The target is a DUF413 domain-containing protein from Aliivibrio.

Target sequence: MRRSVRFYDDNNFPNGFIYHGFSVEEAAILDNYGLTMKGLLDGSLIPESDEEKSFLVGVKNEDKSISLFVQCWLKYYDKL

Starting nanobody (VHH) binder, numbered sequentially rather than by an antibody scheme: QVQLQESGGGLVQAGGSLKLSCTASGLLSRINALGWFRQIARKKREFVASIIIGNGRTNYLDSVKGRFIISRDDAKNTLYLQMNSLKPEDTAVYYCAAPLVVLDVGDAESYNYWGQGTQVTVSS

In silico complex, binder last:
Amino acid sequence: MRRSVRFYDDNNFPNGFIYHGFSVEEAAILDNYGLTMKGLLDGSLIPESDEEKSFLVGVKNEDKSISLFVQCWLKYYDKL
Amino acid sequence: QVQLQESGGGLVQAGGSLKLSCTASGLLSRINALGWFRQIARKKREFVASIIIGNGRTNYLDSVKGRFIISRDDAKNTLYLQMNSLKPEDTAVYYCAAPLVVLDVGDAESYNYWGQGTQVTVSS
Repeated sequence: MRRSVRFYDDNNFPNGFIYHGFSVEEAAILDNYGLTMKGLLDGSLIPESDEEKSFLVGVKNEDKSISLFVQCWLKYYDKL
Repeated sequence: QVQLQESGGGLVQAGGSLKLSCTASGLLSRINALGWFRQIARKKREFVASIIIGNGRTNYLDSVKGRFIISRDDAKNTLYLQMNSLKPEDTAVYYCAAPLVVLDVGDAESYNYWGQGTQVTVSS
């Protein structure tokens, strides 16, 4: 999974993800990879690795067992 | 989740026009594209048209290009399909659909949410 510039969603999660029911690990995933995950899902980024391809399959099928990225992103969706 | 409801189907003569609507409701922040599919009995659902929400980019089935126009009203969360110069082979149940992931917009298996369908019948 490619790192990105920091992902912010201050409208939905004021002061960052850590204050809104995300663990330290989950918040770090969203902060460092959230823009990559968003771009993969909306089709603006082409997947470059097996991990990125697995992420797309995992979200498409709502399968949290695929990776921590899928778990974290589906949790983010559930809190929106 | 996301609920989709089609309307605007009916009976029309060949050469005529219909405008289909699809109203979306629920958790719409997870939707990045919308599509129209059609189905004749006992056949697979066929891609008709799609639109990417973020950039407005459209795709069409070759046989409907120039006759069908997909559009969207953001304020009403409504997807449209303007169908002109209708032919008897356009007769089908038309479905609105939305994917969780924008991968292959022409593949029905890429779509997670589906409406109930609206019948379009084009008489010769």

Every structure and binding effect described here is a computational prediction, not a measurement.

## Round 1: R30 and A108

What happens to binding with R30→G in the binder's CDR1 and A108→P in its CDR3? It is predicted to go up, and the pair enters the baseline, the best design so far.

R30 lies against the target's Y77 and hydrogen-bonds to its backbone, whereas glycine only grazes that area. Position 108 has no steady contact either way. The pose shifts: the binder's Q1 gains a backbone hydrogen bond with target D78, and its V2 meets target Y77 and L80. Binder V101 leaves target L56, and binder N112 loses its hydrogen bond to target K60. Removing arginine may make room for this arrangement, but neither substitution is tested alone.

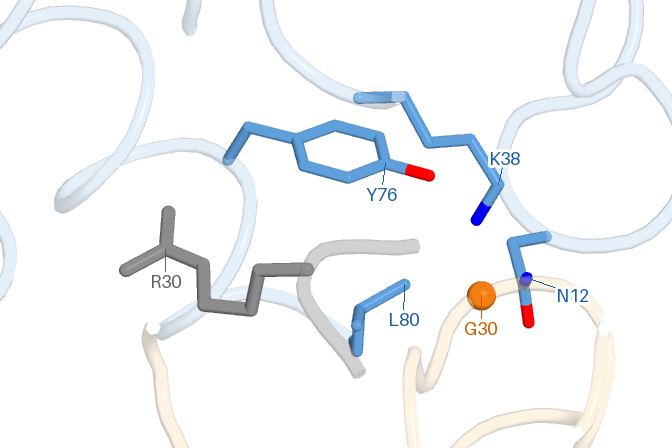
R30→G near target N12, K38, Y76 and L80, with the old binder laid onto the new pose, the old side chain gray, the new one orange and target residues blue. Here and below, any dashes link polar atoms that lie close in one sampled model; only those that persist from model to model count as bonds in the text.

## Round 2: N112

Were the binder to carry N112→S, how would it fare against the baseline? Likely far worse, so asparagine stays.

This CDR3 residue only brushes the target's K60 and E62, yet with serine the binder has no reliable placement. Serine may be too short to reach polar partners, though such light contacts do not explain so large a loss.

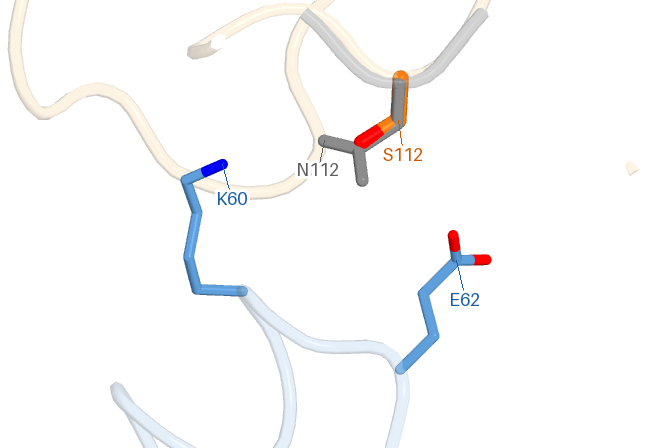
N112→S laid onto the earlier pose, beside target K60 and E62.

## Round 3: V101

How does binding shift, if at all, with V101→D? It shifts sharply downward in the prediction, and valine is kept.

V101, in CDR3, nestles against the target's helical residues L41, V59 and K60. With aspartate, no convincing complex emerges. Burying a charge against this largely nonpolar surface is probably too costly, even with a lysine nearby.

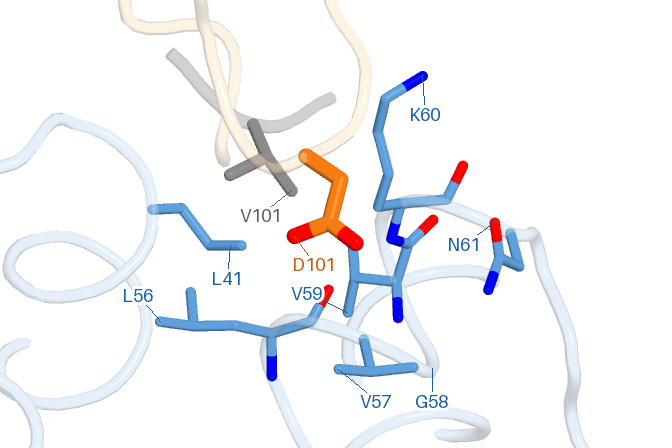
V101→D laid onto the earlier pose, among target L41, L56, V59 and K60.

## Round 4: I31 and Y113

Does the variant with I31→S and Y113→R hold the target more tightly? Seemingly not; its predicted grip loosens greatly, and both are dropped.

I31, in CDR1, lightly touches the target's K38, Y77 and L80, while Y113, in CDR3, rests against target Y77. The variant's position on the target is uncertain. Losing the contact between the tyrosines may hurt, but so may losing isoleucine's nonpolar bulk.

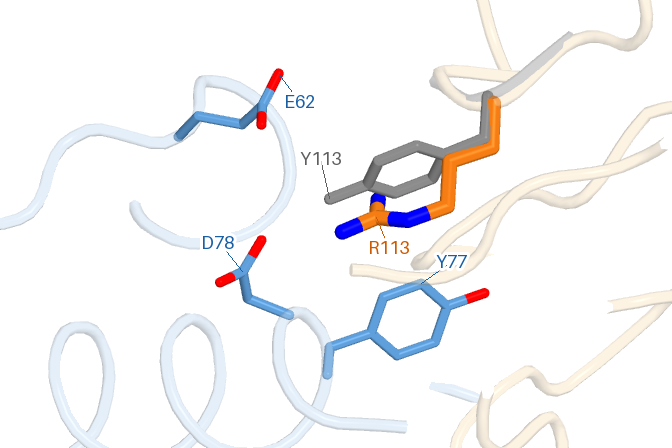
Y113→R laid onto the earlier pose, near target E62, Y77 and D78.

## Round 5: S29 and Y113

If S29→R and Y113→D were made, would the binder lose grip? Yes, it is expected to lose a great deal, so the baseline stands.

The backbone of S29, in CDR1, hydrogen-bonds to the target's K38, and Y113 leans on target Y77. The variant finds no dependable pose. A charge again replaces the aromatic ring at 113, a plausible shared cause with round 4, although arginine could also crowd position 29.

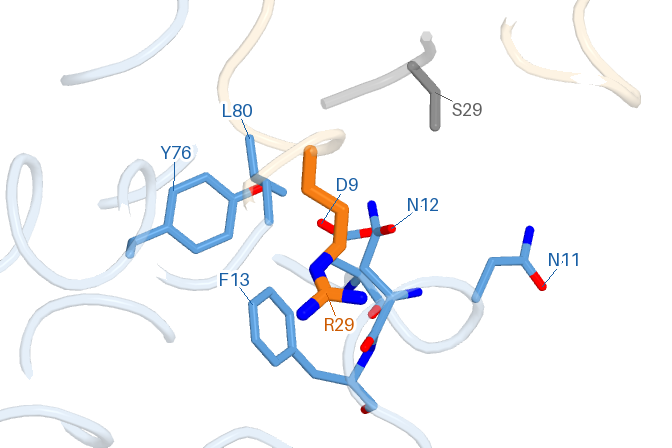
S29→R laid onto the earlier pose, near target D9, N11, N12, F13, Y76 and L80.

## Round 6: L100

Is binding lower or higher after L100→H? It is computed to be much lower, and leucine remains.

L100, in CDR3, fits against the target's loop residue E62 and helical L74 and Y77. Histidine leaves the binding pose unresolved. Its flat, polar ring presumably cannot reproduce leucine's branched, nonpolar fit.

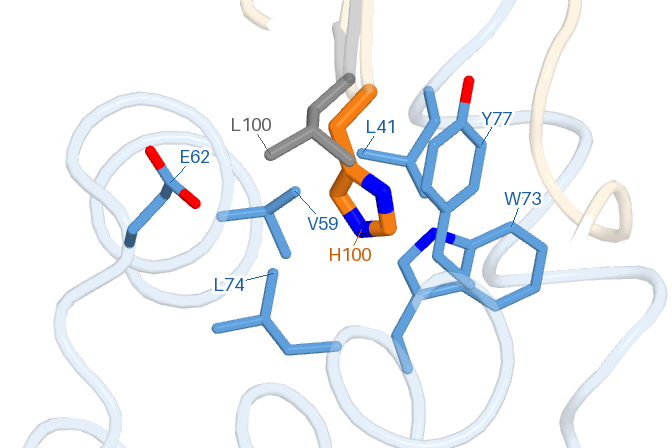
L100→H laid onto the earlier pose, among target L41, V59, E62, W73, L74 and Y77.

## Round 7: L100

What happens to binding with L100→M? It likely falls steeply, and the baseline is unchanged.

Methionine is nonpolar and close to leucine in size, yet leucine's fit against target E62, L74 and Y77 gives way to an uncertain pose. Together with the histidine result, this suggests that the site needs leucine's shape as well as its greasiness.

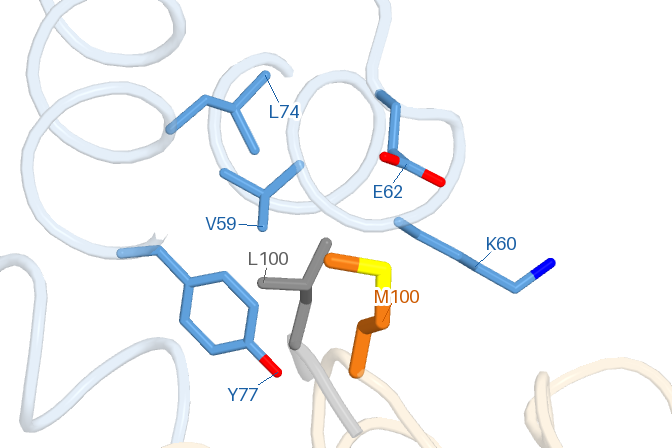
L100→M with target V59, K60, E62, L74 and Y77.

## Round 8: G26 and L27

Were the binder to carry G26→Q and L27→M in CDR1, how would it fare? Likely on par with the baseline, which stays in place.

Glutamine settles against the target's L80, which glycine only skims. Methionine merely brushes target N11 and N12, losing leucine's closer contact and backbone hydrogen bond to N12. Binder N112 regains its bond to target K60, but the binder's Q1, V2 and S29 lose their links to target D78, L80 and K38, respectively. The gains and losses appear to cancel.

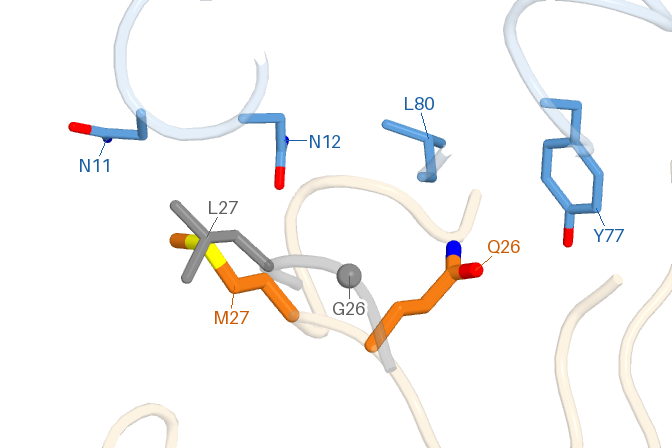
G26→Q and L27→M near target N11, N12, Y77 and L80.

## Round 9: G30

How does binding shift, if at all, with G30→D? The prediction shifts far downward, so glycine is retained.

G30 lies just within reach of the target's N12, K38, Y76, Y77 and L80. With aspartate, the binder cannot be placed with confidence. A side chain here may crowd the target or disturb a loop shape that glycine permits.

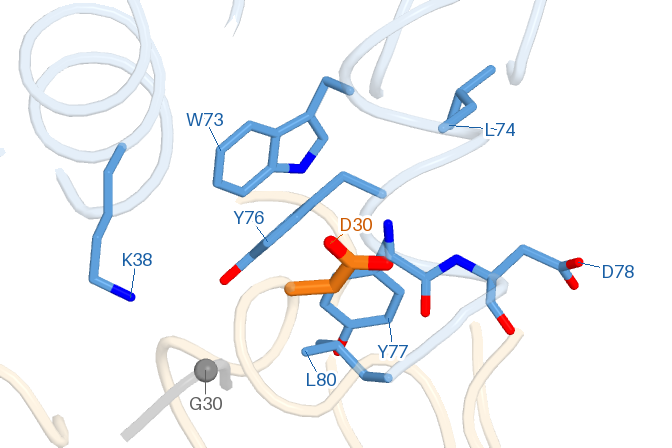
G30→D laid onto the earlier pose, near target K38, Y76, Y77, D78 and L80.

## Round 10: I31 and L100

Does the variant with I31→V and L100→M hold on more tightly? Seemingly not; its modelled grip is far looser, and neither is adopted.

I31 grazes target K38, Y77 and L80, and L100 sits against target E62, L74 and Y77. The variant has no trustworthy pose. L100→M alone causes a similar loss, so valine evidently does not rescue it, and valine's own effect remains unknown.

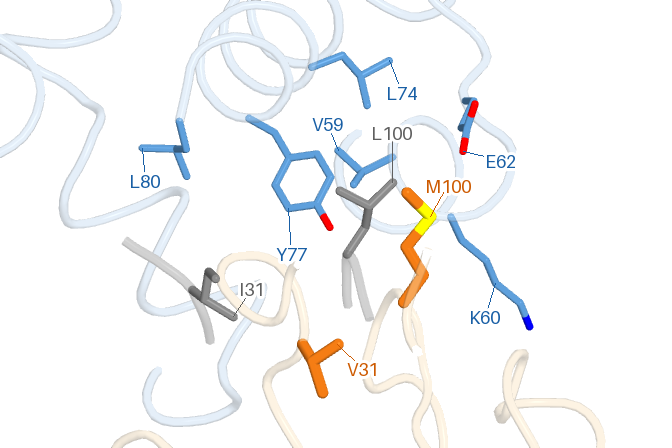
I31→V and L100→M with target V59, K60, E62, L74, Y77 and L80.

## Round 11: V101

If V101→L were made, would the binder lose grip? Yes, its predicted grip would loosen severely, so valine stays.

Leucine keeps the nonpolar character that valine presents to target L41, V59 and K60, but no clear docking arrangement results. Since both aspartate and leucine do badly, the site probably needs a side chain that is both nonpolar and compact.

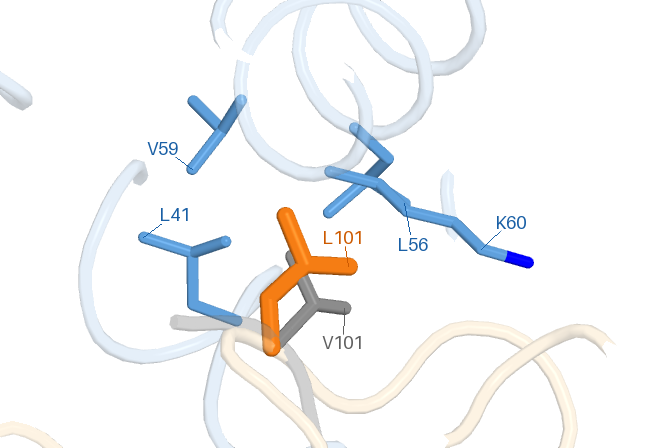
V101→L with target L41, L56, V59 and K60.

## Round 12: G26 and L27

Is binding lower or higher after G26→V and L27→F? Neither; it is predicted to be essentially the same, and the baseline holds.

Valine reaches target L80, and phenylalanine preserves leucine's contacts with target N11 and N12, including the backbone hydrogen bond. Binder Q1 gains a hydrogen bond with target L80, and binder S29 with target D9 and N12, while binder L100 loses target L74. This stretch of CDR1 seems tolerant, but extra contacts bring no net benefit.

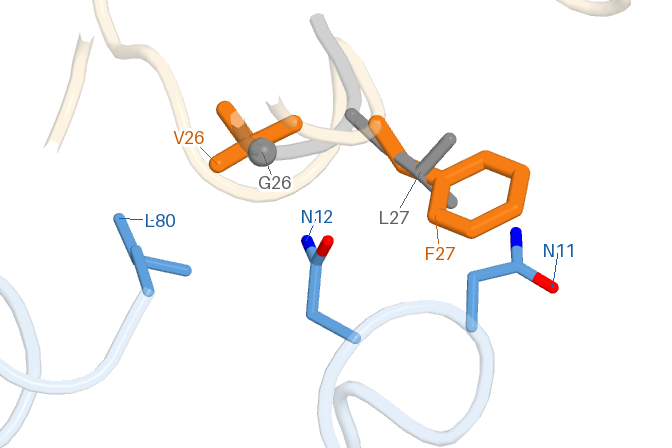
G26→V and L27→F beside target N11, N12 and L80.

## Round 13: Y113

What happens to binding with Y113→W? It likely goes down, and tyrosine is kept.

Tryptophan still lies against target Y77, but the pose moves. Binder L27 now touches and hydrogen-bonds to Y77, and binder N112 bonds to target K60, while the binder's Q1 and V2 lose their hold on target Y77, D78 and L80. An aromatic ring seems able to preserve the local contact, but the larger one may displace the binder's N-terminus.

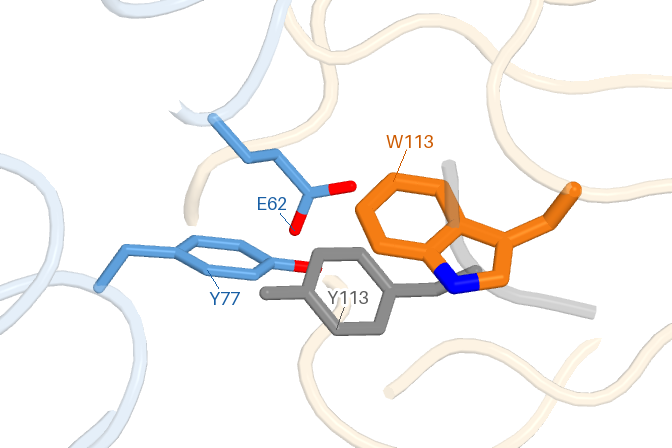
Y113→W beside target E62 and Y77.

## Round 14: G54

Were the binder to carry G54→V, how would it fare? Likely better than the baseline, which takes up the valine.

Glycine at this CDR2 position has no lasting target contact, whereas valine rests against the target's helical D42. CDR1 also readjusts: L27 trades its contacts with target N11 and N12 for L80, and S29 and G30 gain hydrogen bonds to target N12 and Y77, respectively. Binder V2 leaves target L80. Valine plausibly helps by filling unused space beside D42.

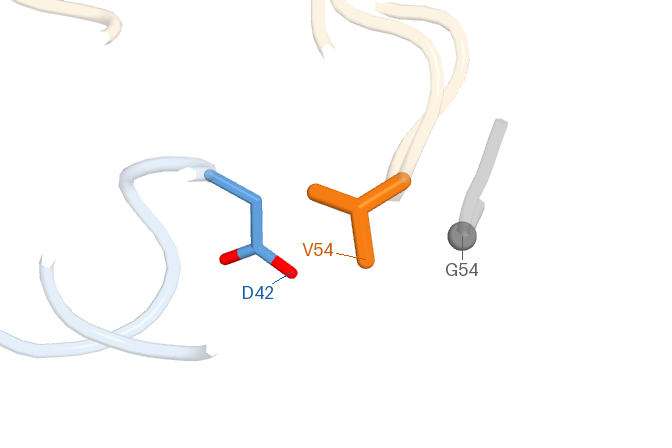
G54→V next to target D42.

## Round 15: P99

How does binding shift, if at all, with P99→A? It is predicted to shift upward, and alanine is carried forward.

Neither residue steadily touches the target, so the effect is probably indirect. Removing proline's backbone constraint may let the adjoining CDR3 residues seat better. Binder V102 gains contact with target G43, and binder N32 with target L41. Binder L27 takes over from G30 in hydrogen-bonding to target Y77, while the binder's V2 and S29 let go of target Y77 and N12, respectively.

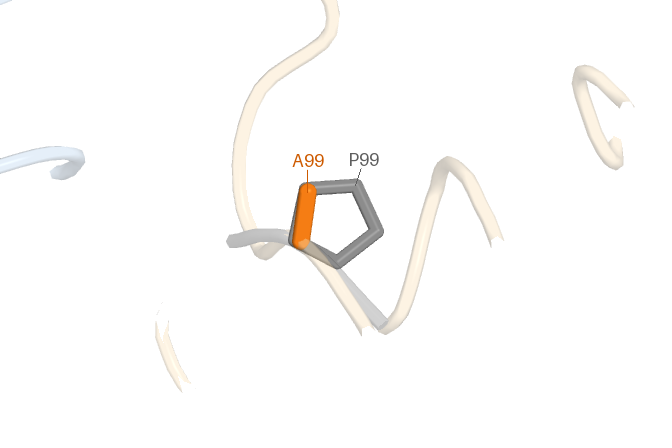
P99→A, with no target residue close enough to be drawn.

## Round 16: G30

Does the G30→F variant hold on more tightly? Seemingly not; its computed grip is much weaker, and glycine stays.

Glycine only skims target Y77 and L80. Phenylalanine presses against Y77, and binder E109 gains a backbone hydrogen bond to target K60, so the contacts alone do not explain the loss. Taken with the arginine and aspartate results, it suggests that this position is best without a side chain.

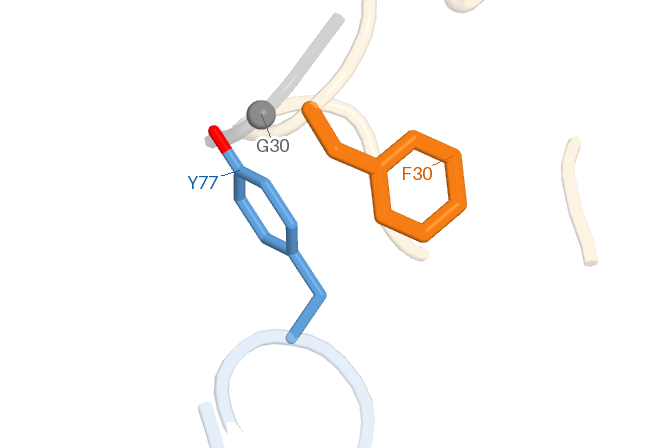
G30→F beside target Y77.

## Round 17: L27

If L27→T were made, would the binder lose grip? No, its grip is expected to tighten, and threonine joins the baseline.

Leucine touches target Y77 and L80 and makes a backbone hydrogen bond to Y77. Threonine keeps only the L80 contact, so the contacts do not account for the gain. A smaller, more polar residue may suit this spot, though methionine and phenylalanine are tolerated in the earlier paired substitutions.

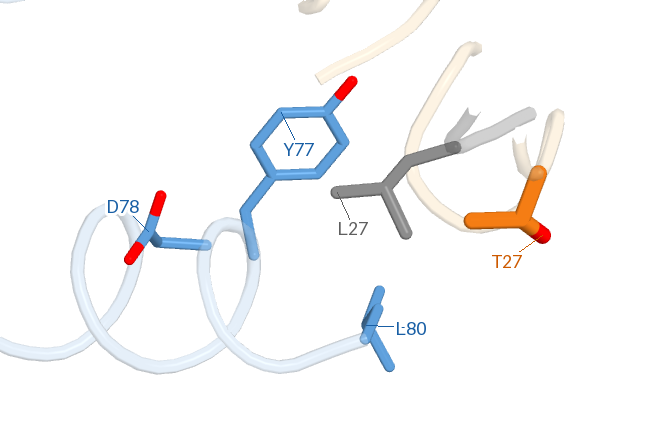
L27→T near target Y77, D78 and L80.

## Round 18: N32 and L100

Is binding lower or higher after N32→L and L100→S? Far lower, by prediction, and both are set aside.

N32, in CDR1, lies against target L41 and D42, and L100 now contacts target V59, E62 and Y77. The variant has no settled pose. Small, polar serine is a likely cause, given the other results at 100, but N32→L is never tested alone.

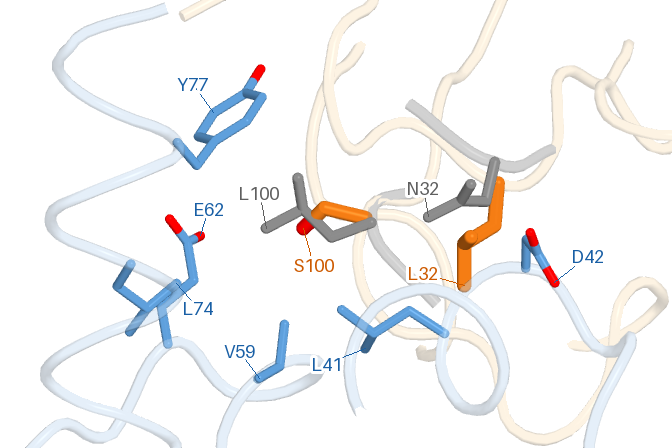
N32→L and L100→S laid onto the earlier pose, near target L41, D42, V59, E62, L74 and Y77.

## What does this target want from a binder?

The best design overall carries L27→T, R30→G, G54→V, P99→A and A108→P. It is predicted to bind far better than the start, with a confidently modelled interface.

Its sequence: QVQLQESGGGLVQAGGSLKLSCTASGTLSGINALGWFRQIARKKREFVASIIIVNGRTNYLDSVKGRFIISRDDAKNTLYLQMNSLKPEDTAVYYCAAALVVLDVGDPESYNYWGQGTQVTVSS

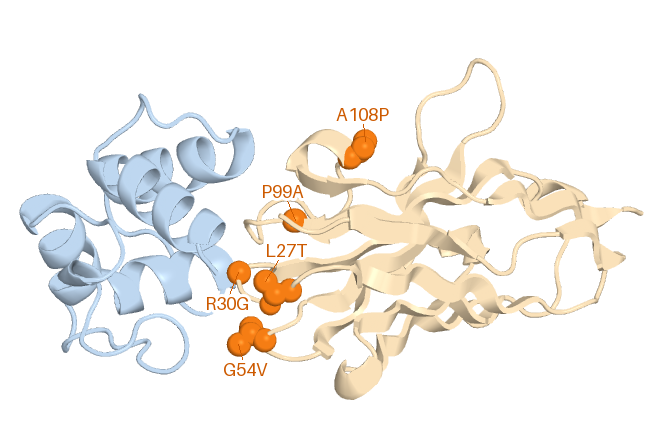
The whole final complex, with the target pale blue, the binder pale orange and side chains that differ from the start as orange spheres.

The predictions favor a closely fitted, nonpolar CDR3 core: leucine at 100 against target V59, E62 and Y77, and compact valine at 101 against target L41, L56, V59 and K60. Binder V102 adds a backbone hydrogen bond with target L41 and touches D42 and G43, while binder L103 meets target K60, though neither position is varied. Also favored are asparagine at 112, hydrogen-bonding to target E62 and the K60 backbone, and tyrosine at 113 against target Y77.

Around that core, the predictions favor small residues in CDR1, with T27 and S29 against target L80 and glycine at 30. The binder's N32 and V54 both meet target D42, and alanine is preferred to proline at 99.

They disfavor charge or extra length at 101, bulk or charge at 30, a shorter side chain at 112, a larger ring at 113, and even a conservative replacement for L100. Charges at 113 also look risky, although they appear only in paired substitutions. Against this target, predicted binding seems to depend more on exact fit than on added contacts.